# Mutating a helical minibinder against a Bacteriovoracales low-complexity protein

The site on this low-complexity protein from Bacteriovoracales posed a mixed chemical problem. Its loops presented large aromatic rings beside acidic and basic side chains, so a binder had to cover nonpolar surface while accommodating charges of both signs.

Target sequence: MNTENQTFTAIKQKAEQRINLRNSTTLRLISSSDLSESSFDNSNMDRLHIKDSNLSSADFRKCNMKDAQFQFSNFDQANFEWSNLGNNQFHRTNLKDANLEFTNLSESNFTECTLNRTNFRWAGLKGARFISCNLSEADFSNTDISTAKFENCNLKGAKFNINTKLPFLKEKAIGFGMNFIGIQ

Starting 70-residue minibinder: MLSPQEQELLERMKKSAEKQGADGEEFEKYILKKHEELKESGKKFDFFEIQDYWRDAFADYMAEKEKEKQ

Predicted complex (target, then binder):
Amino acid sequence: MNTENQTFTAIKQKAEQRINLRNSTTLRLISSSDLSESSFDNSNMDRLHIKDSNLSSADFRKCNMKDAQFQFSNFDQANFEWSNLGNNQFHRTNLKDANLEFTNLSESNFTECTLNRTNFRWAGLKGARFISCNLSEADFSNTDISTAKFENCNLKGAKFNINTKLPFLKEKAIGFGMNFIGIQ
Amino acid sequence: MLSPQEQELLERMKKSAEKQGADGEEFEKYILKKHEELKESGKKFDFFEIQDYWRDAFADYMAEKEKEKQ
């Protein structure tokens, strides 16, 4: 079966679910589109700009998306596992239930984002900032968030384990409603 | 010799690589080789710096394997 990817530099006002855009090296803009459940895995899309788009359940595994901007977009349940998302800007973006395990998120900013139950296990979060985000039940197990900043965030139920490095005392984390899950 | 945390990370990475079609033994050999290169640098690294280094190495490994399919 031929699995060759379509070649795009930009996708605008497109509604086509489950499209195969794997191994892209040219895509740099997605705007006003519904591309839910689509495949982008193994793509080099540094400086990618996504705005006003639905990418729920999309596959972004093993992508280079360093220096990207994601705005006003839906990534509910999207899979970013093993992707480079360093130095990214996420603004008013839904990442609920997204898989960010093993991602590089160093120096990335999340502003006014929905991050409920987002999986950050084993992610690199050095210097990350979370401003006015809903992080309820997000999983920070096995992460170093000691240099991360959390401002005006909902951390109720957010998980951390014995390997997590916190930017505040454990007692303060408990006071925010965070959930210590031991060695899990 | 790997610490318990390092061993756990390697096993988790190996399982993920296998799920994506990689040869688990080849992957493990690759990461351990990169780990030895890191140790030979003489610079002291904590666990999370090792995790960052291995994550980058894994990304390179998987990209190389994807090219071989093309």

All structures and binding outcomes described here were predicted by computation, and none was measured. In each round, a script mutated the best binder so far, called the template.

## Round 1: A59L

A59L, in helix 3, made the modelled interaction stronger and was carried forward. Alanine had made no persistent contact, whereas leucine rested against target Lys62. The longer side chain probably helped by reaching the hydrocarbon portion of that lysine.

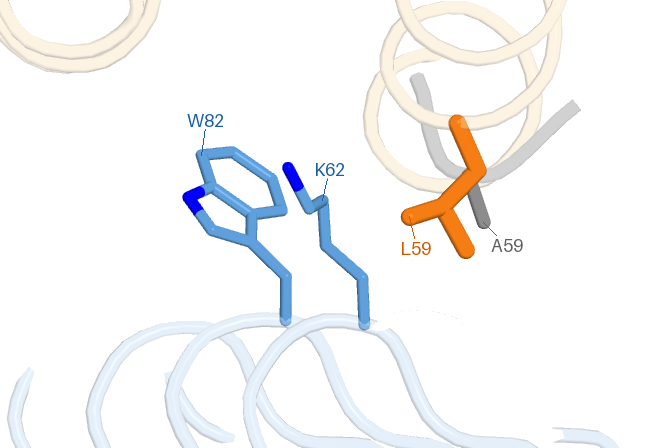
A59L beside target Lys62 and Trp82, with the old side chain in gray, the new one in orange and target residues in blue. Here and below, any dashes link polar atoms that lie close in one sampled model; the text follows the consensus of the predictions, so the two can differ.

## Round 2: E8F, R12E and Q51R

Together, E8F and R12E in helix 1 and Q51R in helix 3 were predicted to be beneficial, and all entered the template. Binder Phe8 kept the contact with target Trp122, now offering it an aromatic ring. Binder Arg51 hydrogen-bonded to the target backbone at Trp122 and Ala123, where glutamine had reached only Trp122. R12E exchanged a salt bridge with target Glu101 for a like-charge pairing, but also removed a positive charge near target Arg121. The individual contributions could not be separated.

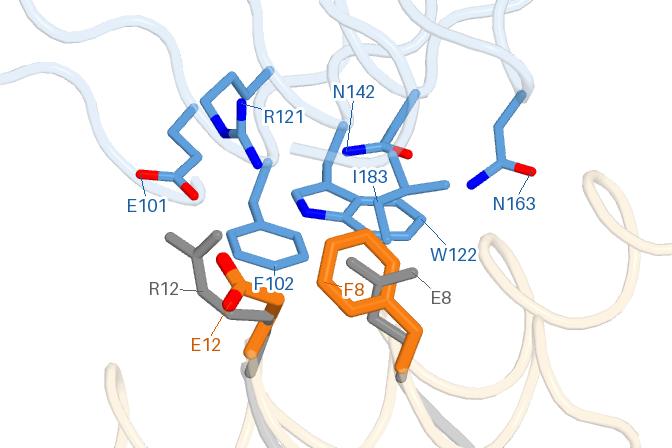
R12E and E8F with target residues including Glu101, Phe102, Arg121 and Trp122.

## Round 3: F8N, S16V and L59V

The predicted effect of F8N, S16V and L59V was strongly negative, and the template stayed as it was. The binder could not be placed reliably, so only the old contacts offered clues. In helix 1, valine could not reproduce the side-chain hydrogen bonds from binder Ser16 to target Glu81 and Trp82. The other mutations shrank side chains that had covered target Trp122 and Lys62.

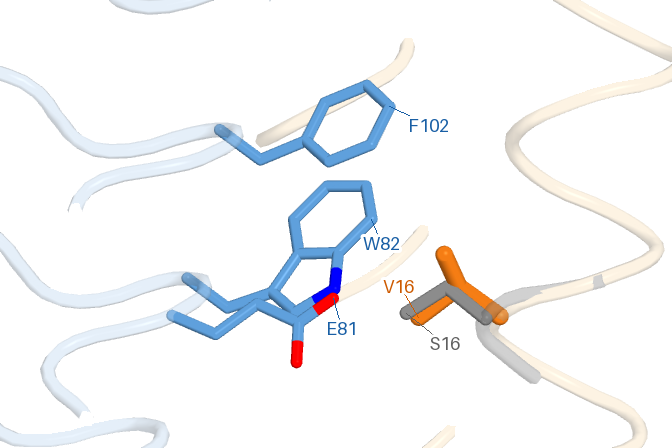
S16V with target Glu81, Trp82 and Phe102.

## Round 4: Q20Y

With Q20Y in helix 1, the modelled interaction got weaker, and the mutation was set aside. Tyrosine gave up glutamine's hydrogen bond to target Lys62, instead touching target Arg61 and Trp82 and hydrogen-bonding to Glu81. Binder Lys19 and Leu59 also gained contacts, while binder Ser16 stopped packing against target Trp82. The losses may have outweighed the gains, but the contacts gave no clear explanation.

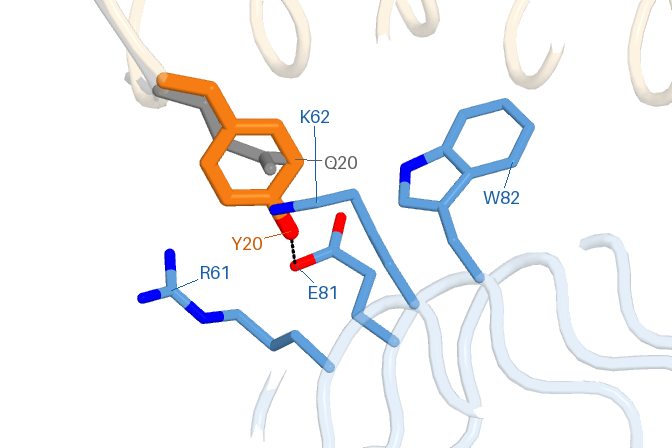
Q20Y with target Arg61, Lys62, Glu81 and Trp82.

## Round 5: L9P, S16D, Q20R and F47I

The combination of L9P, S16D, Q20R and F47I was predicted to be highly deleterious and was discarded. No dependable binding arrangement emerged. Proline may have disrupted helix 1 where leucine had covered target Phe102 and Trp122. S16D and Q20R also risked charge repulsion from target Glu81 and Lys62, respectively, and F47I removed a ring that had lain against target Trp122.

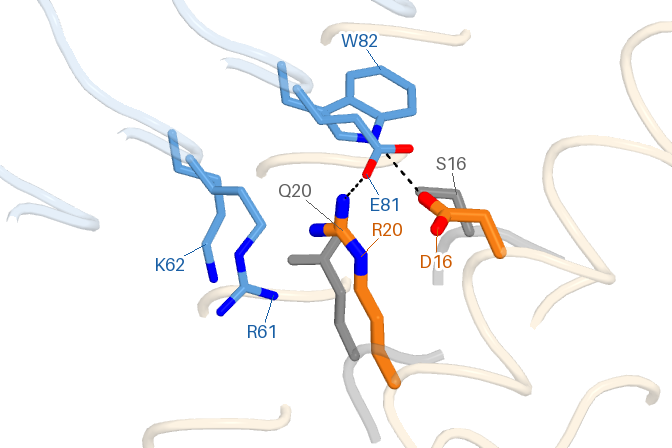
Q20R and S16D with target Arg61, Lys62, Glu81 and Trp82.

## Round 6: S16K

S16K had a positive predicted effect and joined the template. Serine had hydrogen-bonded to target Glu81 and Trp82. Lysine formed salt bridges with target Glu81 and Glu101 while lying along Glu81, Trp82 and Phe102. It appeared to suit both sides of the local chemistry, with a hydrocarbon stem for the rings and a positive tip for the acids.

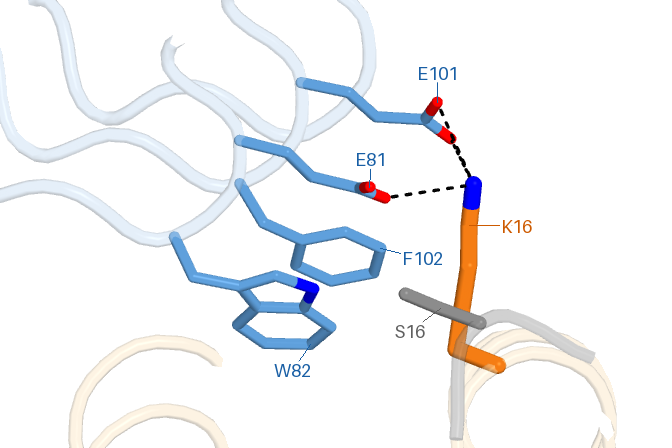
S16K with target Glu81, Trp82, Glu101 and Phe102.

## Round 7: R51G and R55K

The modelled interaction became much weaker with R51G and R55K in helix 3, and neither was kept. Glycine lost the hydrogen bonds to the target backbone at Trp122 and Ala123, and may also have loosened the helix. Binder Arg55 had packed against target Trp82 and bonded to the backbone of Trp82, Ser83 and Phe102. Lysine instead met target Phe102 and the backbone of Thr103 and Trp122. Either mutation could have caused the decline.

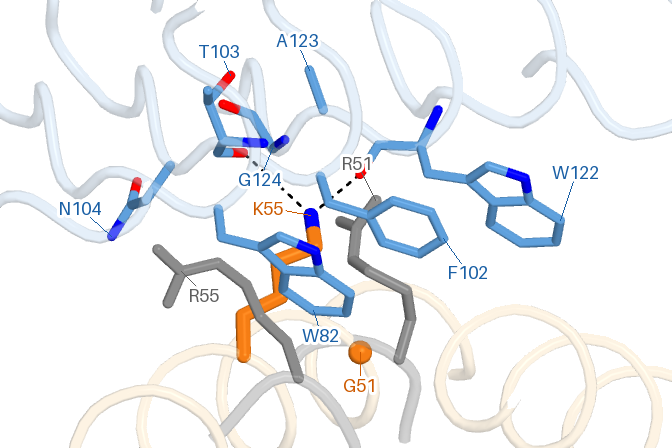
R55K and R51G with target residues including Trp82, Phe102, Thr103, Trp122 and Ala123.

## Round 8: E12V and Q20Y

E12V paired with Q20Y was predicted to be beneficial, and both were adopted. Valine removed the negative charge near target Glu101 and contacted Phe102 as well as Trp122. Tyrosine again left target Lys62 for Arg61 and Trp82, while binder Arg55 lost its hydrogen bonds to the target backbone. Since Q20Y alone had been unfavorable, E12V was a plausible source of the gain, although the template had also acquired Lys16 in the meantime.

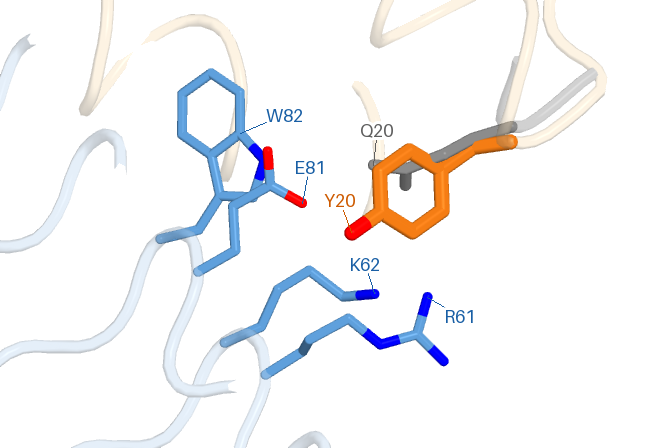
Q20Y alongside target Arg61, Lys62, Glu81 and Trp82.

## Round 9: A57V

A57V was predicted to be neutral and was not retained. Neither side chain at this helix 3 position engaged the target consistently, which fitted the outcome.

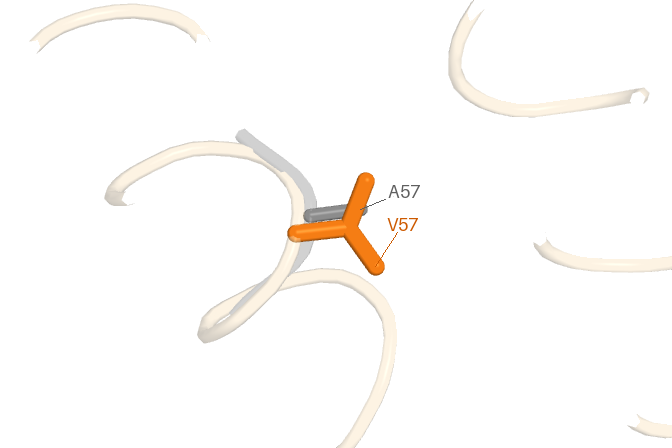
A57V, with no target residue close enough to be drawn.

## Round 10: F8E, Y20K and R51Q

F8E, Y20K and R51Q had a large negative predicted effect, leaving the template unchanged. The binder's placement became uncertain. The mutations removed rings that had contacted target Trp122, Arg61 and Trp82, along with the arginine that reached the target backbone at Ala123. These losses plausibly added up, but none was tested alone.

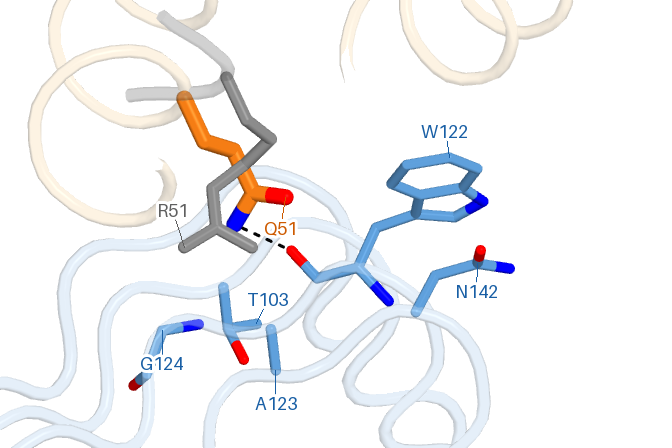
R51Q with target Thr103, Trp122, Ala123, Gly124 and Asn142.

## Round 11: Q5M and F58G

Q5M in helix 1 and F58G in helix 3 made the modelled interaction far weaker and were dropped. Methionine still touched target Asn163 but lacked glutamine's hydrogen bond. Glycine scarcely reached target Trp82, which phenylalanine had covered. Other contacts rearranged, with binder Phe27 meeting that tryptophan and binder Arg55 no longer packing against it. The missing ring was a plausible cause, though the lost hydrogen bond may also have mattered.

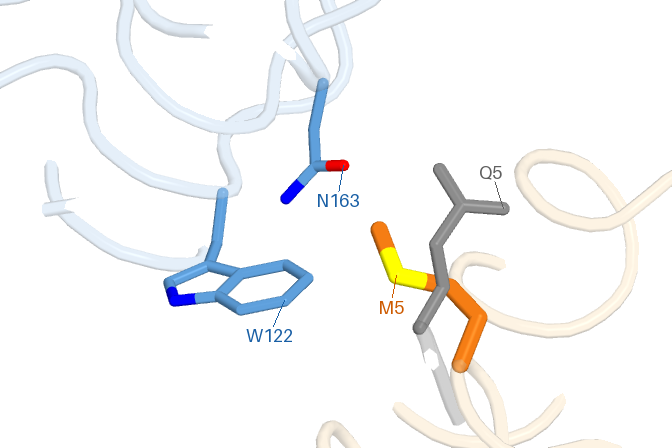
Q5M with target Trp122 and Asn163.

## Round 12: K67R

K67R left the modelled interaction essentially unchanged, so the template kept lysine. The swap preserved the charge at a position late in helix 3 where neither residue made lasting contact with the target.

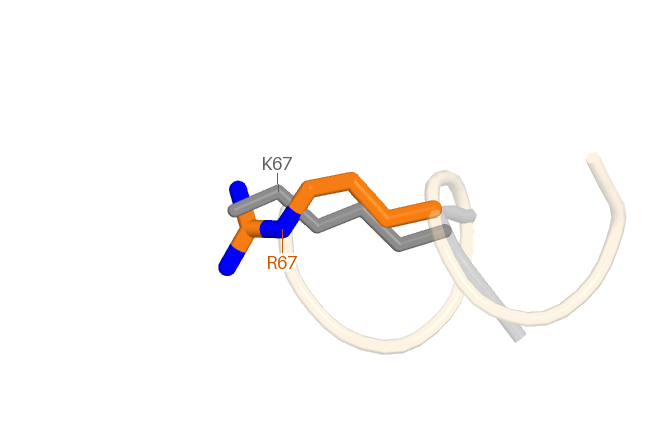
K67R, with no target residue near enough to appear.

## Round 13: K16R

K16R was predicted to be strongly deleterious and was rejected. Arginine preserved the salt bridges to target Glu81 and Glu101 and the contact with Trp82, but lost lysine's packing against Glu81 and Phe102. A new contact between binder Arg55 and target Asn104 did not compensate. Positive charge alone thus seemed insufficient, perhaps because the broad guanidinium group fitted less well than lysine's compact tip.

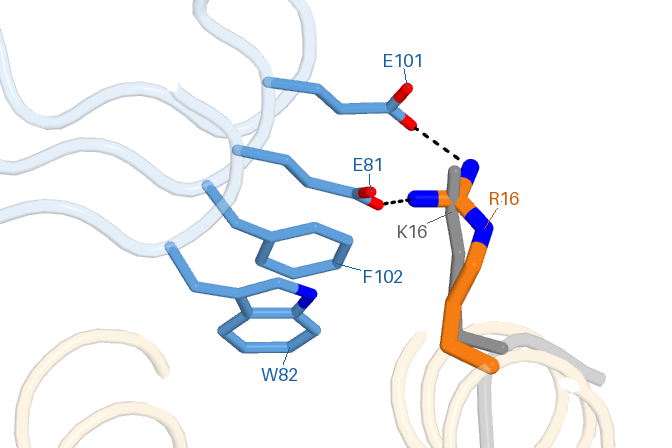
K16R with target Glu81, Trp82, Glu101 and Phe102.

## Round 14: S3T, F47L, Y61F and M62I

The predicted effect of S3T, F47L, Y61F and M62I was positive, and this design became the template. In helix 3, binder Leu47 maintained the contact with target Trp122, which binder Phe48 now joined. Target Lys62 gained packing from binder Ile62 and Tyr20 and a salt bridge from binder Glu66. Binder Thr3, in a loop, and Phe61 had no regular target partner. Fuller enclosure of the lysine may have helped, but no single mutation could be credited.

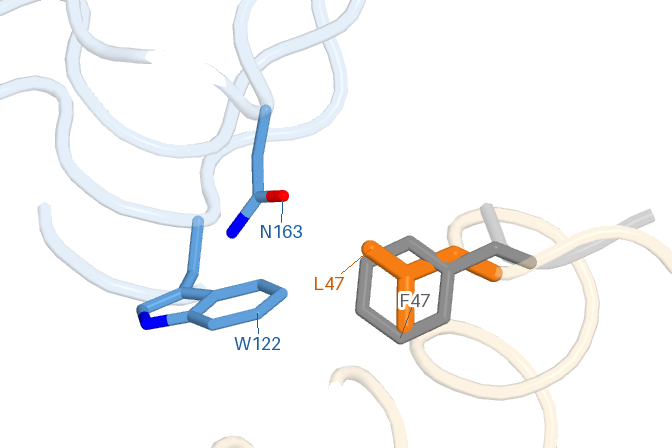
F47L with target Trp122 and Asn163.

## Round 15: F8V, R51F and F58D

After F8V, R51F and F58D, the modelled interaction was much weaker, and the template was retained. Binder Val8 lost contact with target Trp122, and binder Asp58 only grazed target Trp82. Binder Phe51, whose side chain could not replace arginine's hydrogen bonds, lay against target Trp82 and Phe102. The whole binder shifted, drawing helix 1 contacts away from those rings toward target Trp122 and Asn163. The new packing apparently could not make up for the losses.

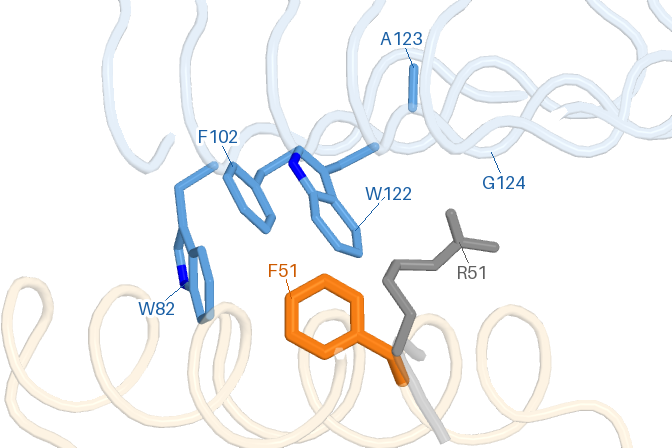
R51F with target Trp82, Phe102, Trp122, Ala123 and Gly124.

## The resulting design

The best design came from round 14 and carried S3T, E8F, R12V, S16K, Q20Y, F47L, Q51R, A59L, Y61F and M62I relative to the start. Its modelled interaction was far stronger than that of the starting binder, and its interface was predicted with confidence.

Final sequence: MLTPQEQFLLEVMKKKAEKYGADGEEFEKYILKKHEELKESGKKFDLFEIRDYWRDAFLDFIAEKEKEKQ

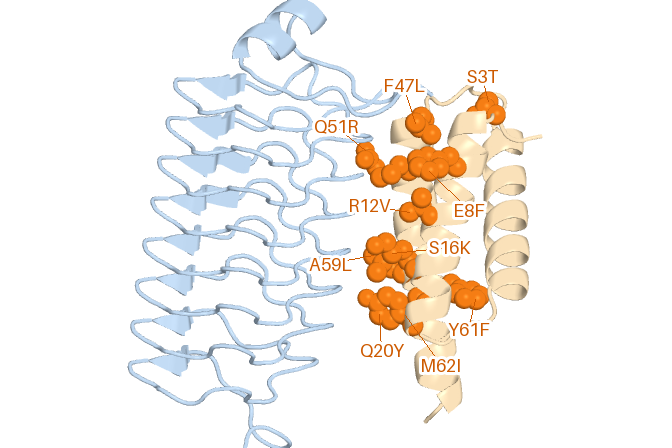
The final complex, with the target in pale blue, the binder in pale orange and side chains that differ from the start as orange spheres.

## What the predictions favored

The predictions favored nonpolar cover for target Trp82, Phe102 and Trp122. The binder supplied it through Phe8, Leu9, Val12 and Met13 in helix 1 and Leu47, Phe48, Phe58 and Leu59 in helix 3, assisted by Arg55. Around target Lys62, the best binder placed Leu59, Ile62 and Tyr20, although the tyrosine was accepted only in combination. Its Glu66 and Asp46 paired with target Lys62 and Lys165, respectively, and its Arg51 donated hydrogen bonds to the target backbone.

The clearest preferences, each isolated by a single mutation, were leucine over alanine at binder position 59 and lysine at position 16, where it met both acids and rings. The predictions argued against arginine at position 16. Less directly, grouped mutations argued against removing the rings at binder positions 8 and 58, replacing Arg51, or putting glycine or proline into the contacting helices.